# Designing a nanobody against the loops of an acylphosphatase

How does a protein grip a surface made mostly of loops? This site on an acylphosphatase from Oxalobacteraceae mixes exposed backbone, which needs hydrogen-bond partners, with nonpolar side chains and charged arginines. The binder, a 116-residue nanobody, has to accommodate all of them at close range.

Every structure and binding effect described here is a prediction, and nothing has been measured.

Target sequence: MAKLLVITGLVQGVGYRASFEAQARALRLSGWVRNRRDGSVQALVRGEPDALEKIVAWSRRGPAAAVVSEVTVTEADDASVPENRFDVRPTA

Starting nanobody: QVQLVESGGGLVQPGGRLRLSCAASGFTSGDYAVQWYRQSPGTERELVAAISPGGDYIDYGDSVKGRFTISRDNAKTTVYLEMNSLKPEDTATYYCSAGRRRVKYWGRGTQVTVSS

This is the structural model for those sequences.
Amino acid sequence: MAKLLVITGLVQGVGYRASFEAQARALRLSGWVRNRRDGSVQALVRGEPDALEKIVAWSRRGPAAAVVSEVTVTEADDASVPENRFDVRPTA
Amino acid sequence: QVQLVESGGGLVQPGGRLRLSCAASGFTSGDYAVQWYRQSPGTERELVAAISPGGDYIDYGDSVKGRFTISRDNAKTTVYLEMNSLKPEDTATYYCSAGRRRVKYWGRGTQVTVSS
């Protein structure tokens, strides 16, 4: 199962991606996280439903310096997600 | 009581440089993250640079990386954007945004125009 998250707010320049990566790895999720040009953060996560639920909940809080306005979650095709790895990708 | 005031915009030739300031009042020293955004008429607002409260996390938009530098002086509650090698496509209104405790604030913007 895979989910695409779009996170808006004051979420760049606050350690959001690094913290997201740490959470994803601790939950044994595969996928990636990246900054978007509009200031948002985008993530694609694949794993067990309970782990996905946990990272979505965490994403609404973020690290202490973040100001998260909204997290939009959509279902995603898990065939496009590399297994057993989590990457921080370049801005797109 | 929180206010953000941008300054330092103006008209500059291609290849030139400017330094923008985002002066904050109503924040405690060093307790806020800052982002610079820009927008041209007919385009979406884009993130230019971002800096954490302690200065230990910095992000740049791809189109400005290597040319712009964000920094902060917490004693003056001011964040700077040093813009080098300016191009006509950098022409925009530049806004700073800052936040803490789940509240986000915006400045009024400062115009940067890069033209011959």

Numbering runs sequentially along each chain and follows no antibody scheme. Substitutions are always in the nanobody, whose variable loops are CDR1, CDR2 and CDR3. Each round is compared with the parent sequence, the best design up to that point.

## CDR2 and the target's glycine-rich loop

Round 1. What happens with S52T and R102Q?

Result: The pair is strongly disfavored by the calculation. In the parent, S52 makes a backbone-to-backbone hydrogen bond with target G13, while R102 lies against target R61 and bonds to its backbone. The variant has no reliably modelled complex, so neither substitution can be singled out.

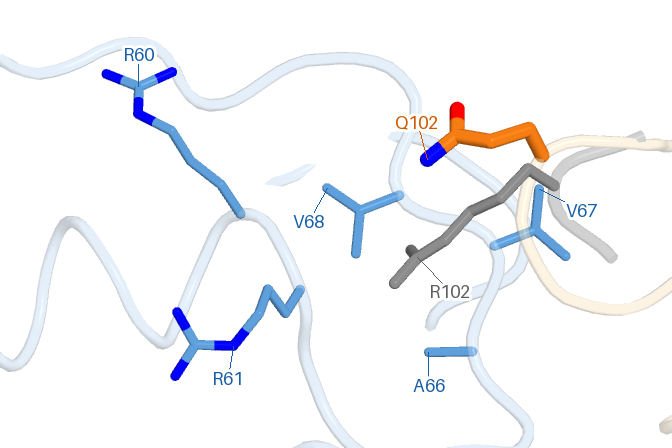
R102Q near target R60, R61 and A66 to V68, with the old side chain gray, the new one orange and target residues blue. Dashes in these pictures mark polar contacts in a single prediction; some don't hold up in repeat predictions, and the text doesn't count them.

Round 2. How do I51H and Y57T fare?

Result: The ranking is about level, and the parent stays. Position 51 only brushes target G13 either way. Y57 covers target G13, V14 and G15, whereas threonine just reaches G13. Binder R102 gains contacts with target P63 and A64, which may compensate, although it also sits close to the like charge of target R61.

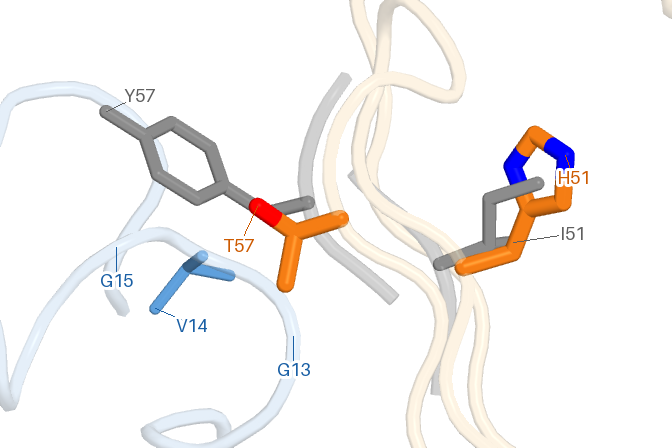
Y57T and I51H beside target G13, V14 and G15.

Round 3. What do S52G and Y57G do?

Result: This variant ranks far lower. Glycines remove the ring that covers target G13 to G15 and may loosen the backbone that bonds to G13. No dependable binding geometry emerges to test that explanation.

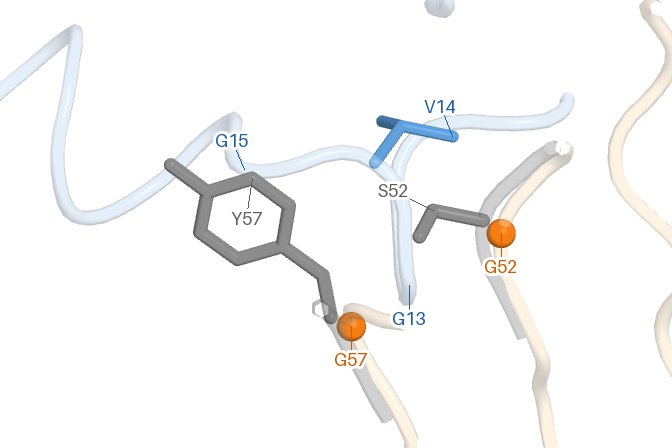
Y57G and S52G beside target G13, V14 and G15.

## Around target L10 and V67

Round 4. What follows from G55A and V103S?

Result: The calculation favors the pair, which becomes the parent sequence. Position 55 has no persistent target contact before or after, and position 103 merely grazes target V67 in both forms. The contacts do not explain the gain.

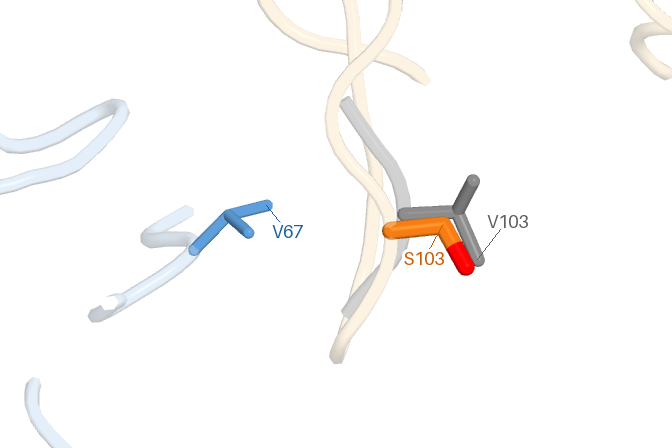
V103S near target V67.

Round 5. How does the design respond to Q35N and Y57P?

Result: It ranks much lower. Q35 rests against target L10 and hydrogen-bonds to the backbone of target Q12, a reach that the shorter asparagine might not manage. Proline removes the aromatic ring at 57 and constrains the backbone. With the complex now uncertain, either could be responsible.

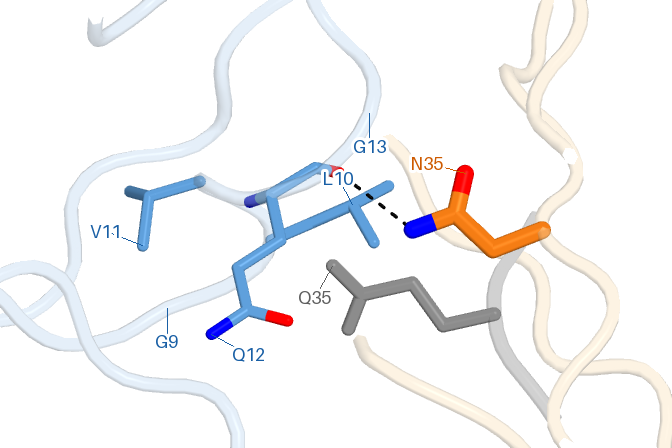
Q35N beside target G9 to G13.

Round 6. What is the effect of S97F and R101W?

Result: The calculation heavily disfavors them. S97 lightly contacts target L10, and R101 skims target A66 and V67. Two large aromatic groups may crowd this edge, but the variant cannot be placed with confidence.

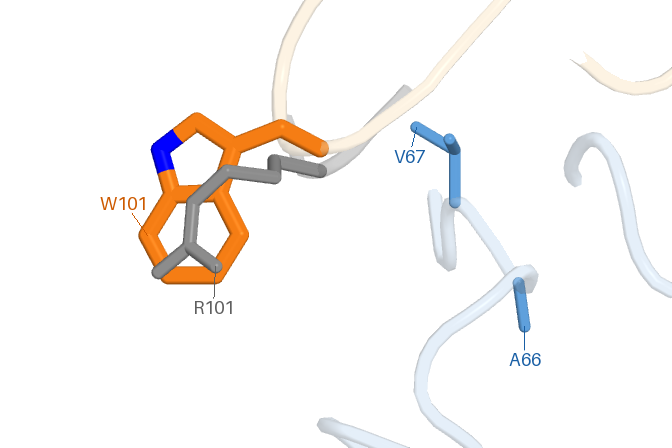
R101W near target A66 and V67.

Round 7. Where do G54R and K104L leave the design?

Result: It ranks higher, and both substitutions enter the parent sequence. Position 54 has no lasting target contact in either form. K104 lies against target L10 and, in this parent, bonds to the backbone of target G9. Leucine gives up the bond but keeps the L10 contact. An uncharged, nonpolar neighbor plausibly suits L10 better, though G54R may also contribute.

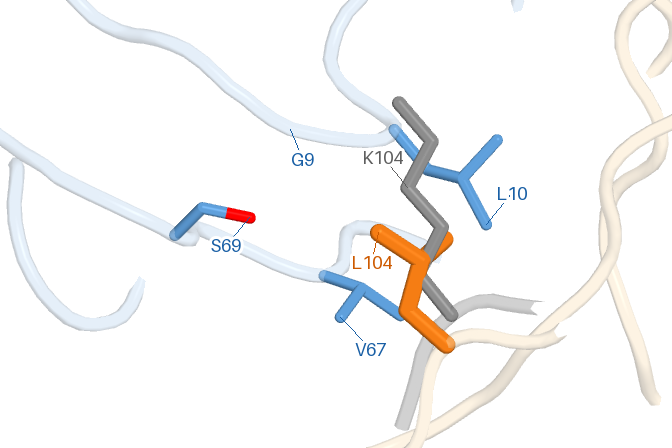
K104L among target G9, L10, V67 and S69.

## Target G13 and the neighboring nonpolar patch

Round 8. What comes of S52G with Y57S?

Result: The variant ranks lower. G52 keeps the backbone bond to target G13, which needs no side chain. S57 adds a hydrogen bond to the G13 backbone but gives up tyrosine's coverage of target G13 to G15. The new bond apparently cannot offset the lost surface or the added flexibility.

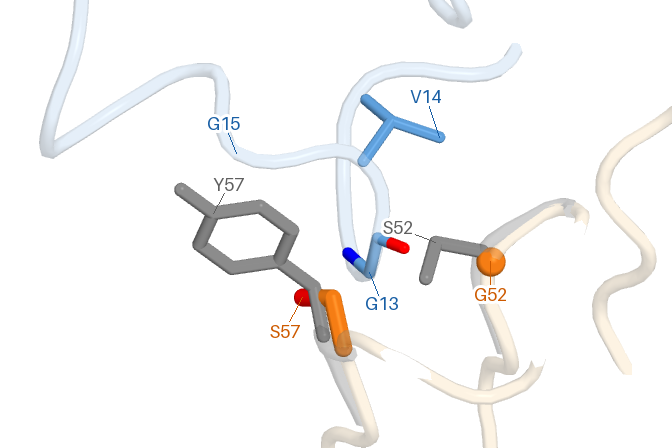
Y57S and S52G beside target G13, V14 and G15.

Round 9. How are G99K and L104D received?

Result: They are strongly disfavored, and no trustworthy complex is predicted. In the parent, G99 sits at the fringe of target L10, A65 and V67, and L104 leans on target L10. Both substitutions bring charge to this nonpolar patch, where shedding water would probably be costly.

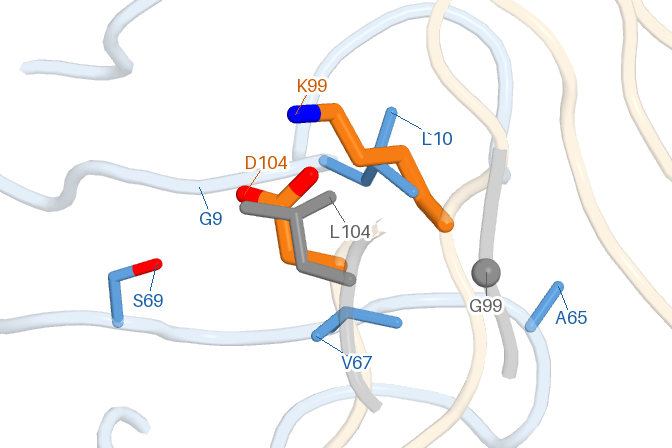
G99K and L104D, laid onto the parent's pose, near target G9, L10, A65, V67 and S69.

Round 10. What about Y57E and R100K?

Result: The ranking falls sharply. Position 100 keeps its positive charge and its faint contact with target V67. E57 only brushes target G13 and G15, and binder D59 also stops nestling against G13. The weakened cover over this loop is the likelier cause, as a flexible carboxylate is a poor stand-in for a flat ring.

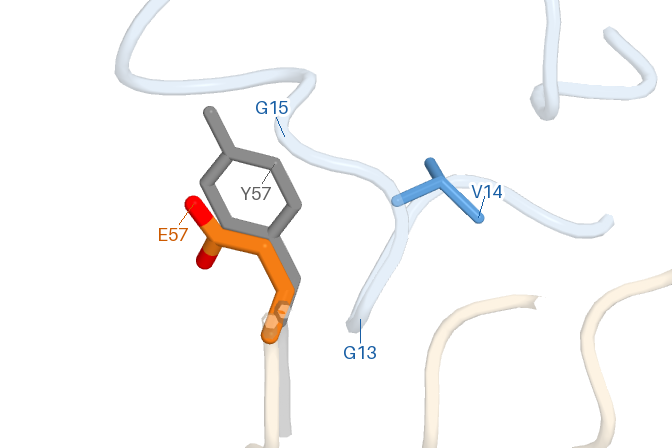
Y57E beside target G13, V14 and G15.

Round 11. What changes with A33P and S52D?

Result: The calculation is essentially indifferent, so the parent is retained. A33 lightly touches target L10, V14 and A65, while proline fits more closely against target L10, V14 and V67. D52 preserves the backbone bond to target G13 and adds contact with V14. More contact does not guarantee a higher rank.

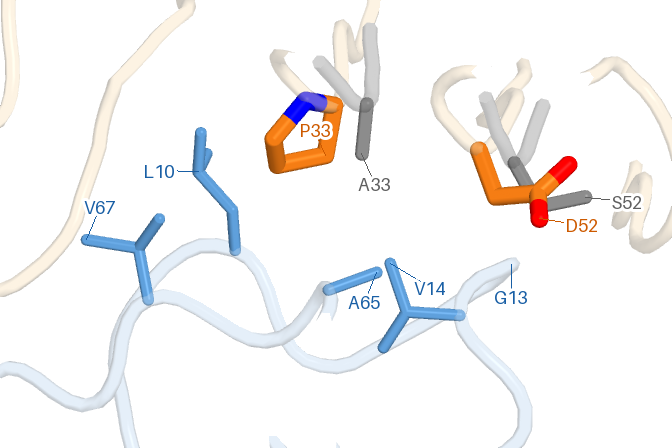
A33P and S52D among target L10, G13, V14, A65 and V67.

Round 12. How do P53M and Y57L compare with the parent?

Result: They rank far below it. P53 sits snugly against target A65, which methionine only skims. L57 keeps contact with target V14 but loses G13 and G15. Nonpolar character alone seems insufficient here, and proline's rigidity and tyrosine's breadth may both matter.

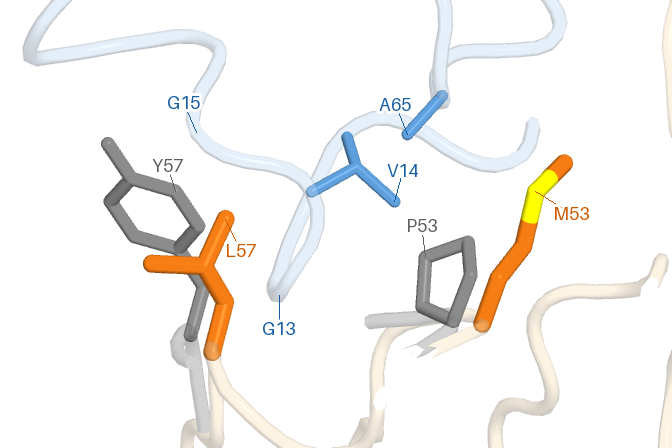
Y57L and P53M near target G13 to G15 and A65.

## The CDR1 and CDR3 side of the interface

Round 13. What do G99N and S103L bring?

Result: The pair is heavily disfavored by the calculation. Both parent residues lie at the margin of target V67, with G99 also near target L10 and A65. Larger side chains may not fit, although the predicted complex is too uncertain to show a clash.

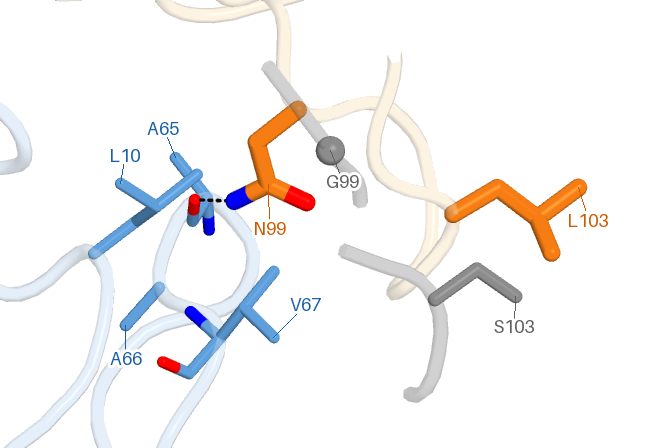
G99N and S103L near target L10 and A65 to V67.

Round 14. How does A33L combined with I51M perform?

Result: It ranks much lower and yields no convincing complex. A33 faces target L10, V14 and A65, while I51 has only glancing contact with target G13. The compact proline is tolerated at 33 in round 11, so leucine may reach too far, but I51M could also be at fault.

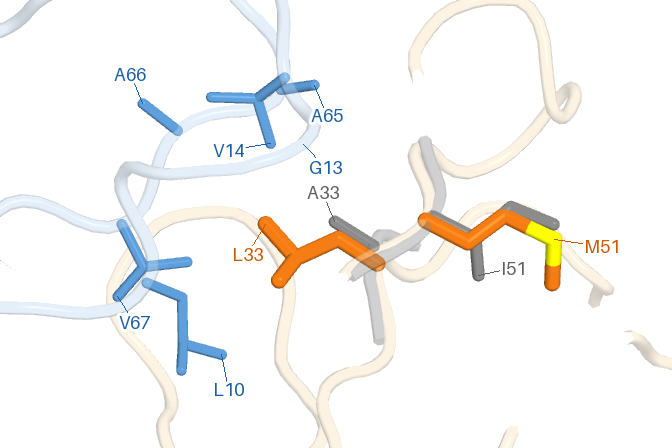
A33L and I51M near target L10, G13, V14 and A65 to V67.

Round 15. What happens with Y57G and L104Q?

Result: The calculation disfavors this variant. Q104 keeps contact with target L10, adds target G9 and hydrogen-bonds to target S69. G57, however, retains only a trace of contact with target G13. The missing ring may outweigh those additions, leaving the merit of glutamine itself unresolved.

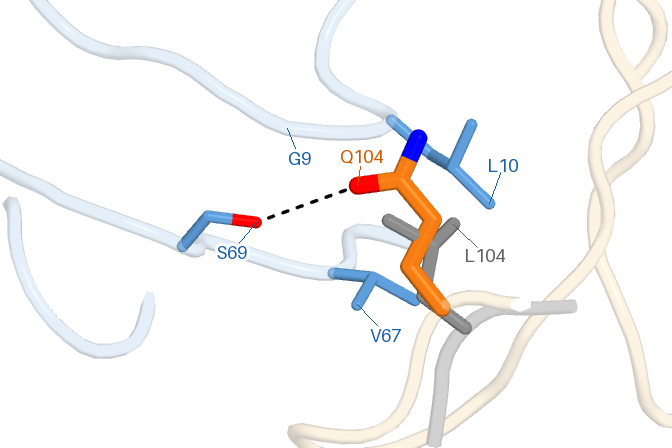
L104Q among target G9, L10, V67 and S69.

Round 16. What is the outcome of A33G and G99Y?

Result: The design drops far down the ranking, with no reliable placement on the target. Both positions border target L10 and A65. One loses its methyl group while the other gains a large ring, and the exchange may disturb a close fit that suits the original small residues.

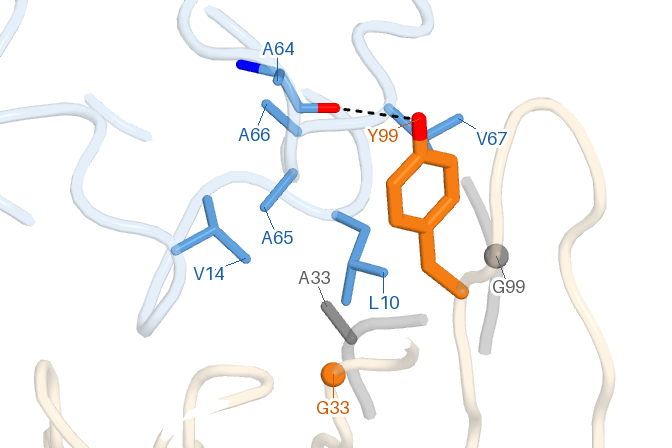
G99Y and A33G near target L10, V14 and A64 to V67.

Round 17. Where do R101N and S103R rank?

Result: They rank about equal to the parent, which is kept. N101 loses arginine's light contact with target A66 and V67, and R103 grazes V67 as serine does. Binder L104 gains contact with target G9 and V67. Since a long arginine is accepted at 103, size alone at that position is unlikely to explain round 13.

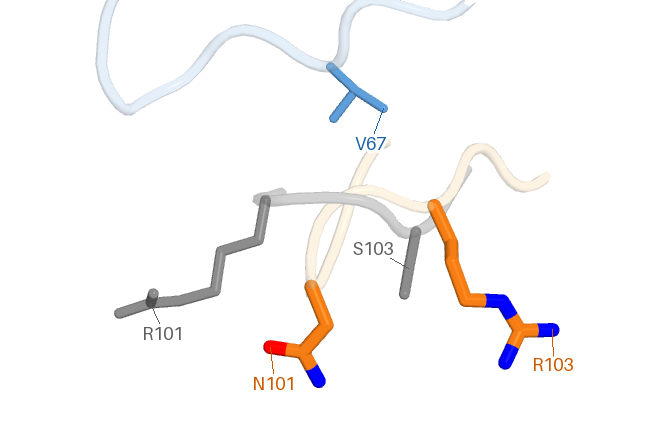
R101N and S103R near target V67.

Round 18. What follows from I51L and G99K?

Result: The calculation strongly disfavors them and settles on no clear complex. I51L is a conservative change at the fringe of target G13, whereas G99K adds bulk and charge beside target L10 and V67. Every replacement of G99 accompanies a large drop, which casts suspicion on that position, though none is tested alone.

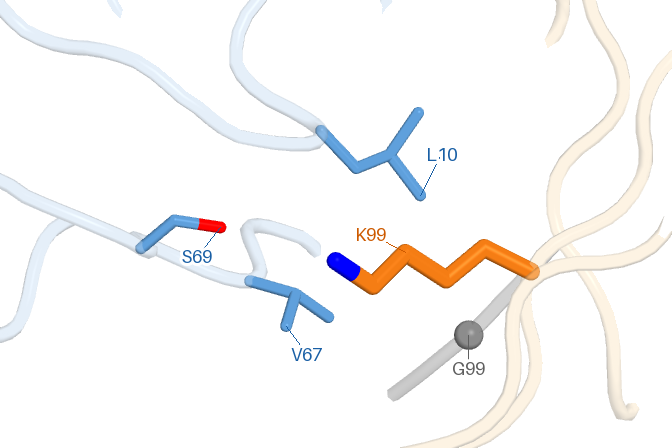
G99K near target L10, V67 and S69.

Round 19. How do V34A and L104V fare?

Result: The variant ranks higher and becomes the parent sequence. Position 34 makes no sustained target contact either way. L104 rests on target L10, while valine meets both L10 and V67. The compact, branched side chain may fit this patch better, but an indirect effect of V34A cannot be excluded.

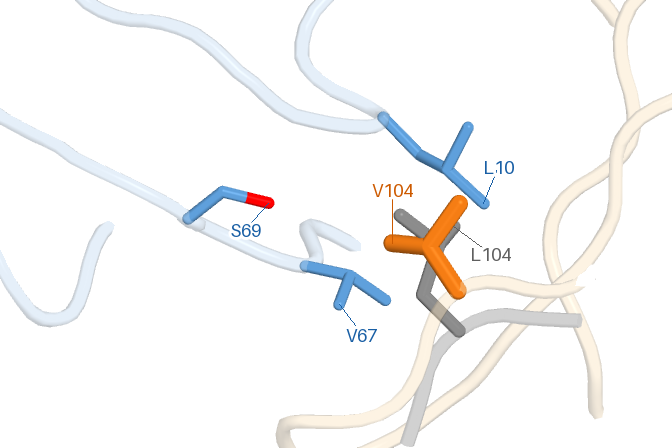
L104V beside target L10, V67 and S69.

## What this target asks of a binder

The best design overall comes from round 19. It carries V34A, G54R, G55A, V103S and K104V, ranks far higher than the start and has a confidently predicted interface.

Final nanobody: QVQLVESGGGLVQPGGRLRLSCAASGFTSGDYAAQWYRQSPGTERELVAAISPRADYIDYGDSVKGRFTISRDNAKTTVYLEMNSLKPEDTATYYCSAGRRRSVYWGRGTQVTVSS

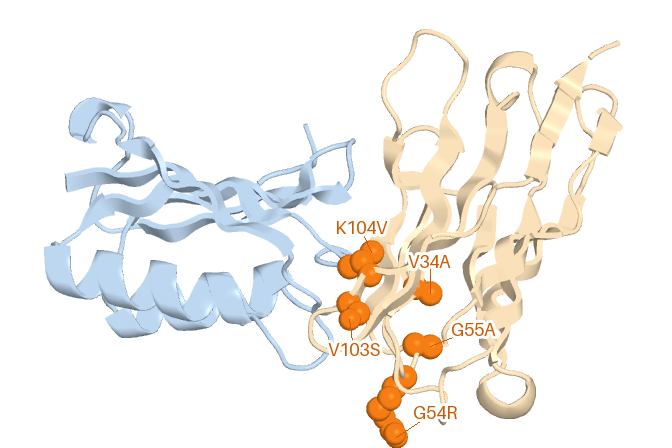
The whole final complex, with the target pale blue, the binder pale orange and side chains that differ from the start as orange spheres.

The predictions favor a binder that satisfies the target's exposed backbone. Binder Q35 bonds to the backbone of target Q12, L47 to that of target R37, and S52 and D59 to that of target G13. D59 also hydrogen-bonds to target N35 and forms a salt bridge with target R17, while binder E46 pairs with target R37. Positions 46, 47 and 59 are never varied, so the case for their side chains rests on the modelled structure alone.

Around those bonds, the calculation favors a broad tyrosine ring at 57 over target G13 to G15, proline at 53 against target A65, and a compact residue at 33 beside target L10. At 104 it favors a nonpolar side chain, with valine bridging target L10 and V67 in the best design.

The predictions argue against replacing G99, bringing charge into the patch around target L10, or giving up Y57, whose replacement at best breaks even. Because all substitutions come in pairs, these preferences are inferences from the overall pattern.